# Mutating a minibinder against juvenile hormone acid O-methyltransferase

A tryptophan on a helix, close to a strand bearing two isoleucines, marks this site on juvenile hormone acid O-methyltransferase from Nephilidae. The binder is an 85-residue miniprotein whose third strand pairs with that target strand.

Target sequence: MDGGNYTKLISIHCFNWLKDQKTGFQAAYDLLKPGGEAAFLFGLQSPYYDGIIETGNHPKYNSYLKDADYCIPESYRDNYDSSNYKKMLEDIGFQIVHCMDEIKEDILPSDQEFKDIFYSVCPLVKHLPEHLKEEFKNDLFENILKHNGRSKAGLPIHRCRKVEIFVRKEK

Starting binder: SALDRIADRLEEELSKFYTEVEVEVLEDPDGNEILRIEPRNPRRKFAPILGLVILINEDDLTVVILLIDPDGELLSDESFISIAR

Modelled complex:
Amino acid sequence: MDGGNYTKLISIHCFNWLKDQKTGFQAAYDLLKPGGEAAFLFGLQSPYYDGIIETGNHPKYNSYLKDADYCIPESYRDNYDSSNYKKMLEDIGFQIVHCMDEIKEDILPSDQEFKDIFYSVCPLVKHLPEHLKEEFKNDLFENILKHNGRSKAGLPIHRCRKVEIFVRKEK
Amino acid sequence: SALDRIADRLEEELSKFYTEVEVEVLEDPDGNEILRIEPRNPRRKFAPILGLVILINEDDLTVVILLIDPDGELLSDESFISIAR
Repeated sequence: MDGGNYTKLISIHCFNWLKDQKTGFQAAYDLLKPGGEAAFLFGLQSPYYDGIIETGNHPKYNSYLKDADYCIPESYRDNYDSSNYKKMLEDIGFQIVHCMDEIKEDILPSDQEFKDIFYSVCPLVKHLPEHLKEEFKNDLFENILKHNGRSKAGLPIHRCRKVEIFVRKEK
Repeated sequence: SALDRIADRLEEELSKFYTEVEVEVLEDPDGNEILRIEPRNPRRKFAPILGLVILINEDDLTVVILLIDPDGELLSDESFISIAR
């Protein structure tokens, strides 16, 4: 099983999209050579997920989204933290070098930038009729923003919890 | 070092997709090399870029970069980068 070809693997913002994160970590383990290293960074809890759920469930939109995949990760639904991932990674066979979660705060340069970023990654938009998309974008923005508010300069804040992982495959 | 050359190439390649990229080779107290990669602010034409996977083989200087959208599709046909010695 140790026929992996890579000495380093870096994964950024991928694991928050996976339905089965343990299988994903196992695949990463299998890709590494003995002595190889891997790093992972992804979100756990975020006002973005709160906003998606609140906006999508609103009567104005929810009939179009009955069968839509909201893409809410297991880590959010089950309130995972770094200890959950440490155990998962150890069970696979990784040596833990670093596994910590922390709050990250980003102050965005404008409301429009904030809207564009979160609208562009929202999986619900493609299911909506065109005439509702702009209203949805604005509602989503407000539903995300209310959790974090604005800086003293009036700029929108995105504050979320992320996990940072660094692991090694034994030689 | 091989990792320094890989870091330079990563910064060059990732700058095609992100407006701000920091790739650094650092050294821990035991003298081990640490690769730190911080790509920020996907360029607007790649706005749906949600994930980044980088695979490195330091022995033959192979680098594979995968850009992944929420639907699981590859966004770049530059999924393999080889660095000559």

All structures and binding outcomes here are computed, and none has been measured. Each step mutates the parent, meaning the best design so far.

## Step 1: R44Y

Binder Arg44, in a loop, forms a salt bridge with target Asp116. Predicted affinity falls after R44Y. Tyrosine makes no lasting contact, probably because a neutral ring cannot replace arginine's charge and flexible reach.

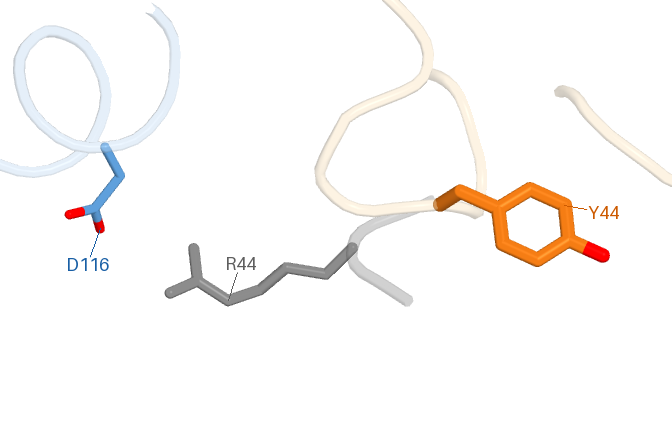
R44Y beside target Asp116, with the old side chain gray, the new one orange and target residues blue. Dashes in these pictures mark polar contacts in a single prediction; the discussion ignores those that don't recur across predictions.

## Step 2: L35G

Leu35, on the binder's second strand, only grazes target Ile10. If tested, L35G is expected to trail the parent. Glycine loses that contact, and binder Ile54 also loses its packing against Ile10. Removing the side chain may loosen the sheet and its hydrophobic cluster.

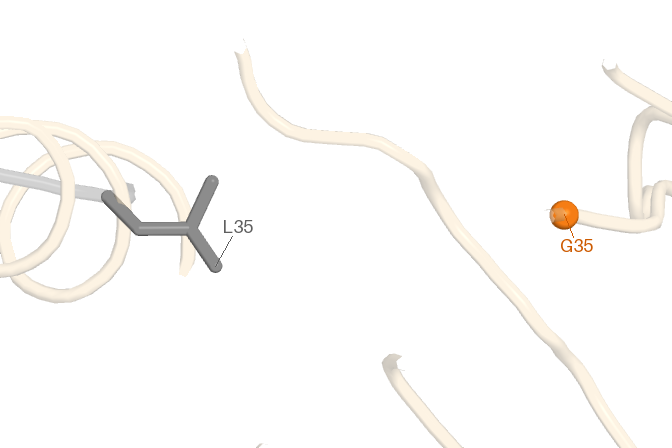
L35G, with the parent laid onto the new pose and no target residue close enough to draw.

## Step 3: R44H

This mutation puts histidine in place of binder Arg44, the partner of target Asp116. Against the parent, R44H likely loses on binding. His44 has no stable contact and the pose shifts: binder Phe46 and Ile49 reach target Ser120 and Val121, while Leu3, Pro39 and Leu50 lose contacts. Like tyrosine, histidine is shorter than arginine and mostly uncharged, which may explain both results.

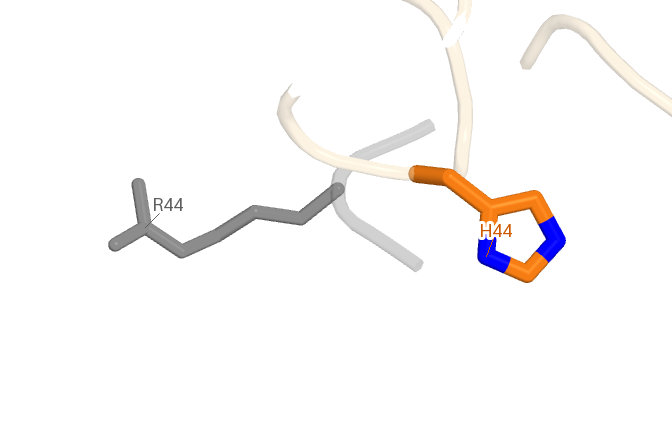
R44H, with the parent laid onto the new pose and no target residue within drawing range.

## Step 4: E58D

Binder Glu58, in the loop after the third strand, hydrogen-bonds to target Thr7, forms a salt bridge with target Lys8 and rests against both. Swapping in E58D is predicted to impair binding. Aspartate keeps the polar bonds but loses the packing on Lys8. Elsewhere, binder Pro39 leaves target Ile12 and the Arg44 salt bridge disappears. Length seems to matter as well as charge.

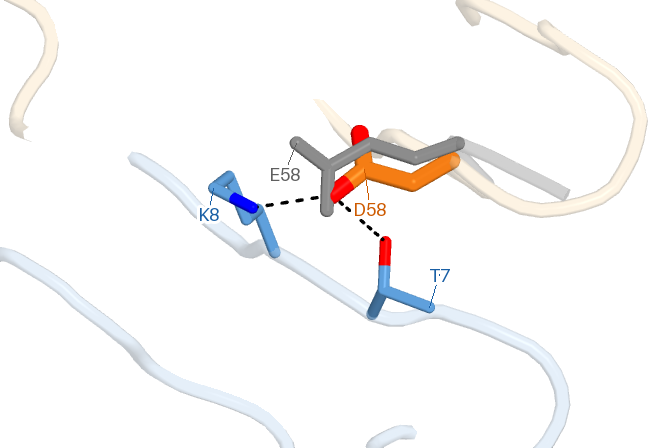
E58D with target Thr7 and Lys8.

## Step 5: P70V

Pro70, in a binder loop, lies against target Trp17. P70V appears inconsequential for predicted binding, and the parent stays. Valine brushes target Ser120 and Val121 instead, and binder Arg44 loses its salt bridge. That bridge alone may therefore not explain the preference for arginine.

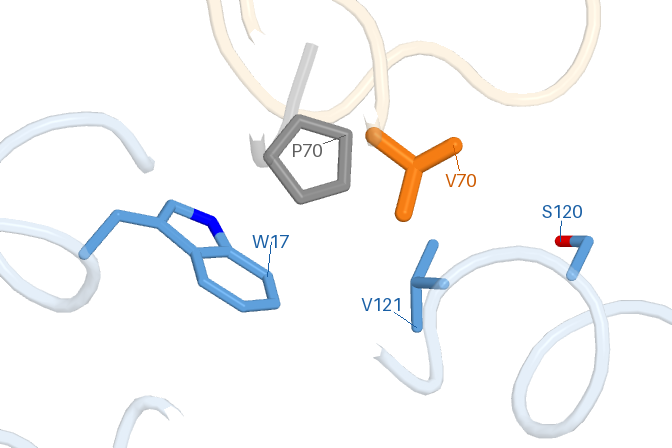
P70V with target Trp17, Ser120 and Val121.

## Step 6: D59W, I68N and P70V

In the binder, loop residue Asp59 pairs with target Lys33, Ile68 on the fourth strand skims target Cys14, and Pro70 touches target Trp17. The triple variant is predicted to bind far less tightly than the parent. It cannot be placed reliably, so its contacts are unknown. Since P70V alone is tolerated, suspicion falls on removing the acid, putting a polar group in the sheet, or the combination.

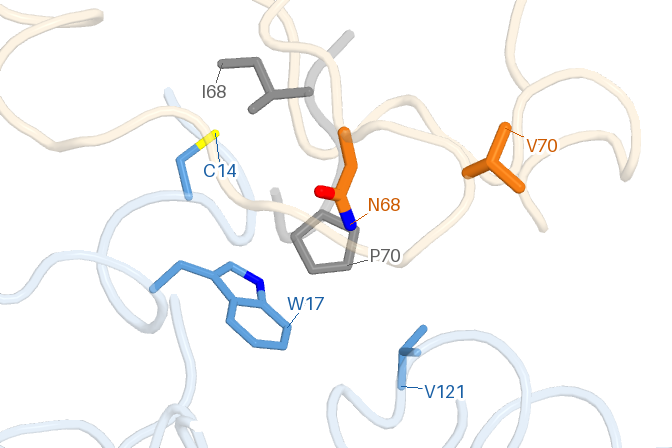
P70V and I68N with target Cys14, Trp17 and Val121, the variant laid onto the parent's pose.

## Step 7: I54V

Ile54, on the binder's third strand, bonds backbone to backbone with target Ile10 and sits against its side chain. Predicted affinity improves after I54V, and this variant becomes the parent. Valine keeps both interactions. Binder Asn32 now meets target Arg168, and binder Arg36 meets target Phe166, though it also nears the like-charged Lys104. The smaller side chain may let the second strand settle closer.

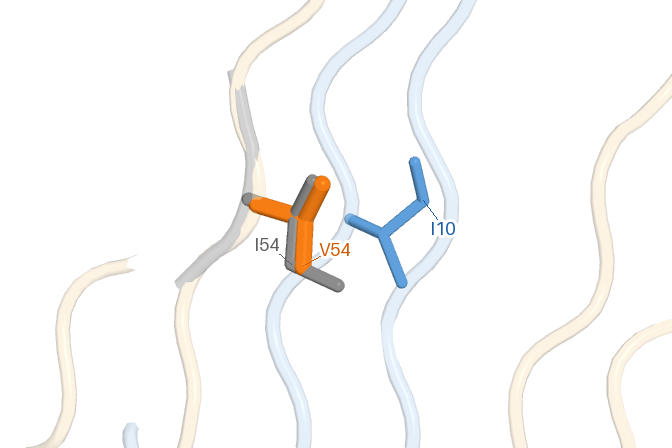
I54V with target Ile10.

## Step 8: D28E

Asp28, on the binder's first strand, forms a salt bridge with target Arg168, touches Val97 and sits near the like-charged Glu37. D28E should finish behind the parent, by prediction. Glutamate keeps only the salt bridge, and the new contacts of binder Asn32 and Arg36 vanish. The longer acid may push this edge away from the target.

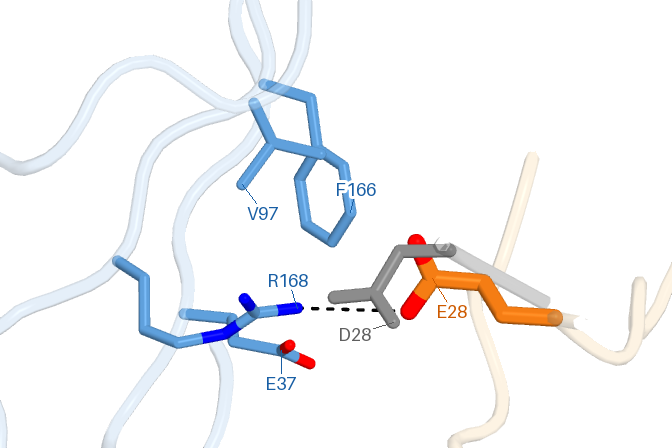
D28E with target Glu37, Val97, Phe166 and Arg168.

## Step 9: I68F

Binder Ile68 makes only glancing contact with target Cys14. Against the parent, I68F likely wins on predicted binding, and it is carried forward. Phenylalanine's contact with Cys14 is just as light, but binder Val53 gains target Ser11 and binder Pro70 gains target Val121. The benefit looks indirect, perhaps a repacking of the binder around the ring.

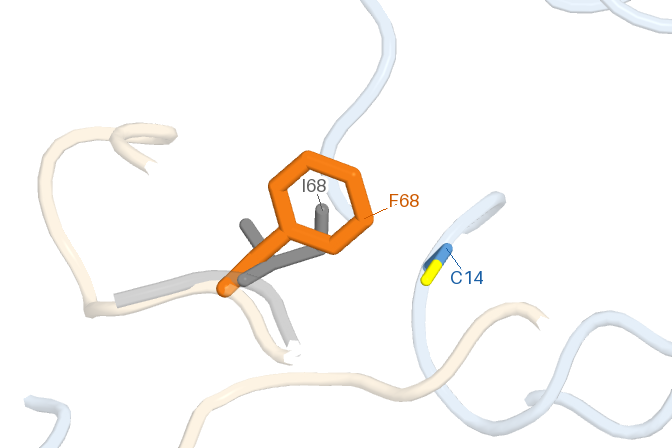
I68F with target Cys14.

## Step 10: E38T

Glu38, on the binder's second strand, lightly touches target Leu41 and Lys104. Introducing E38T severely impairs predicted binding. Threonine makes no lasting contact. Binder Ile37 gains target Ile12, but binder Asp28 and Arg36 lose target Val97 and Phe166. These changes hardly explain so large a drop; the acid may have offset repulsion between binder Arg36 and target Lys104.

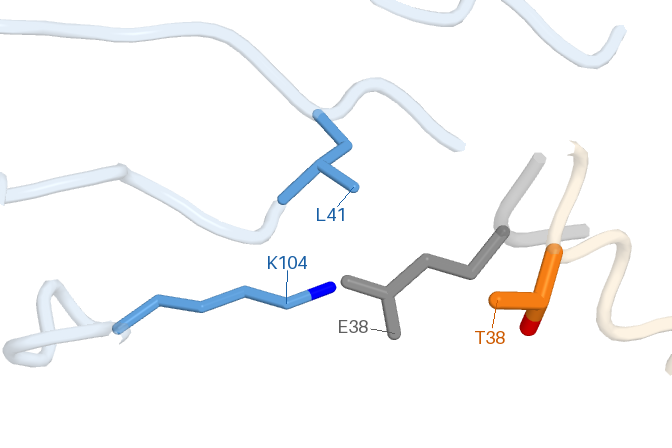
E38T with target Leu41 and Lys104.

## Step 11: V53W

Val53, on the binder's third strand, rests against target Ser11. V53W appears neutral for computed binding and is not kept. Tryptophan spreads across target Leu9, Ser11, Cys14 and Phe15 and hydrogen-bonds to Ser11. There is evidently room for it, but the added contact brings no predicted gain.

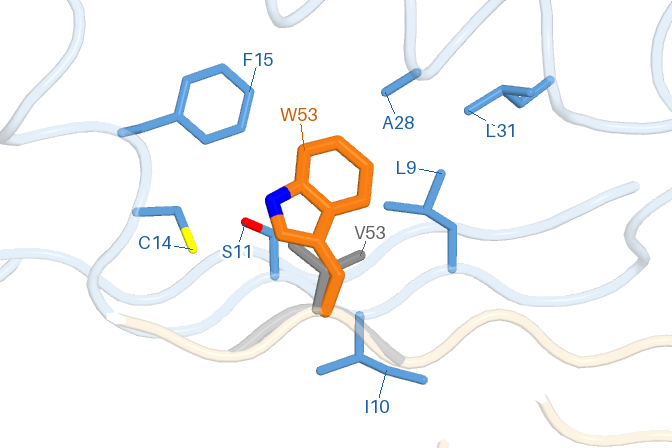
V53W with target Leu9, Ile10, Ser11, Cys14, Phe15, Ala28 and Leu31.

## Step 12: I34M, L52F and V53T

On the binder's second strand, Ile34 touches target Phe166. On its third, Leu52 pairs backbones and packs with target Ile12, and Val53 meets target Ser11. The variant is modelled to bind about as tightly as the parent, which stays.

Met34 adds target Glu37, Phe52 preserves both Ile12 interactions, and Thr53 adds target Leu9 and a hydrogen bond to Ser11. Binder Ile37 and Phe68 gain packing, while Asp28 loses some. Each mutation may be neutral, or their effects may cancel.

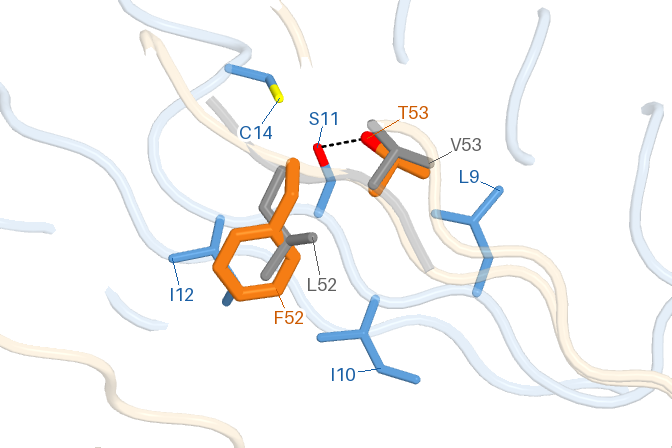
L52F and V53T with target Leu9, Ile10, Ser11, Ile12 and Cys14.

## Step 13: L52I

Binder Leu52 holds target Ile12 through both backbone and side chain. Predicted affinity is reduced after L52I. The backbone bond survives, but the packing goes. Leucine and phenylalanine both branch farther from the backbone than isoleucine does, which may be what lets them reach Ile12.

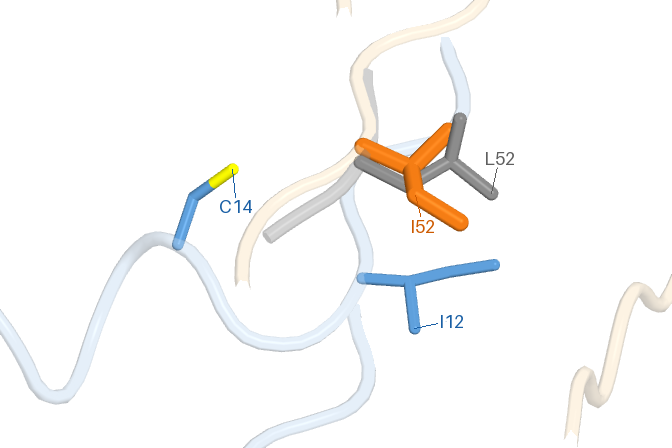
L52I with target Ile12 and Cys14.

## Step 14: T19K, L50A and P70S

Thr19, on the binder's first strand, has no regular target partner. Binder Leu50, on the third strand, touches target Trp17, and binder Pro70 touches target Val121. This variant is expected to come out ahead of the parent, and all three mutations are kept.

Lys19 forms a salt bridge with target Glu113, Ala50 still meets Trp17, and Ser70 touches both Trp17 and Val121. The new charge pair and a closer fit of small side chains are both plausible causes, but no variant separates them.

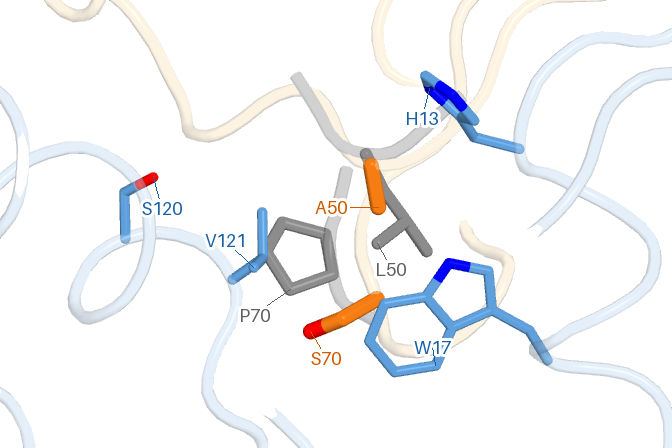
L50A and P70S with target His13, Trp17, Ser120 and Val121.

## Step 15: E33I

Glu33, on the binder's second strand, makes a hydrogen bond to target Lys8 involving the backbone. Against the parent, E33I likely loses by a wide margin on predicted binding. Isoleucine merely brushes target Lys8 and Glu37. Binder Asp28 loses its salt bridge to target Arg168 and binder Leu35 leaves target Ile10, despite gains at binder Asn32 and Ile37. A branched hydrophobic residue may displace this polar edge.

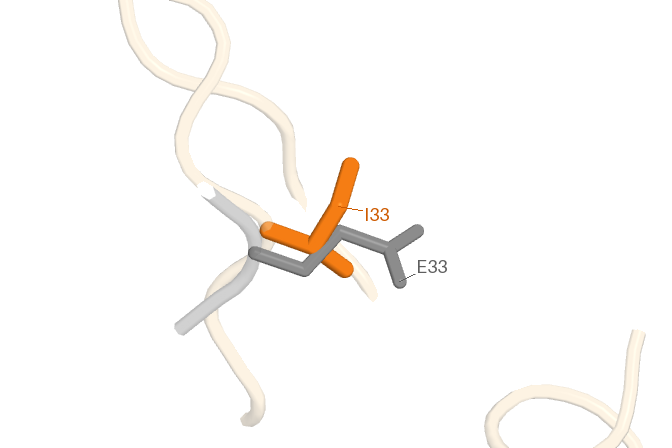
E33I, with no target residue near enough to draw.

## The final design

The best design comes from step 14 and carries T19K, L50A, I54V, I68F and P70S. It is predicted to bind far better than the starting binder, with a confidently modelled interface.

Final binder: SALDRIADRLEEELSKFYKEVEVEVLEDPDGNEILRIEPRNPRRKFAPIAGLVVLINEDDLTVVILLFDSDGELLSDESFISIAR

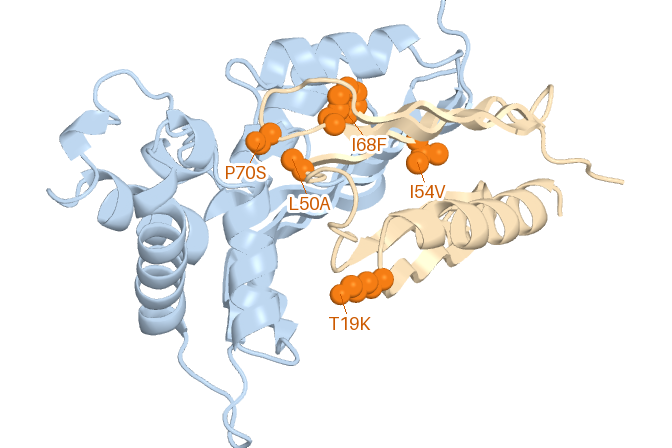
The final complex, with the target pale blue, the binder pale orange and side chains that differ from the start as orange spheres.

## What this target wants

The predictions favor a strand pairing in which binder residues 52, 54 and 56 bond to the target backbone between Thr7 and Ile12. Position 52 needs a hydrophobic side chain that reaches Ile12, such as leucine. Valine suits position 54, with Leu35 supporting the cluster around target Ile10 and Phe68 helping indirectly. Position 53 accepts bulk without reward.

Around this core, the predictions favor binder Glu58 and Glu33 at target Lys8, Asp28 at target Arg168, Glu38 near target Lys104, and Arg44 at target Asp116, although that last contact ends as packing rather than a salt bridge. Small residues at 50 and 70, facing target Trp17, are favored as a set with Lys19 opposite target Glu113.

They disfavor glycine at binder position 35, isoleucine at 52, tyrosine or histidine at 44, and changing the length of the acids at 28 and 58. Among single mutations, replacing Glu33 or Glu38 with a neutral, branched residue carries the largest predicted cost, even though neither seems to touch much of the target.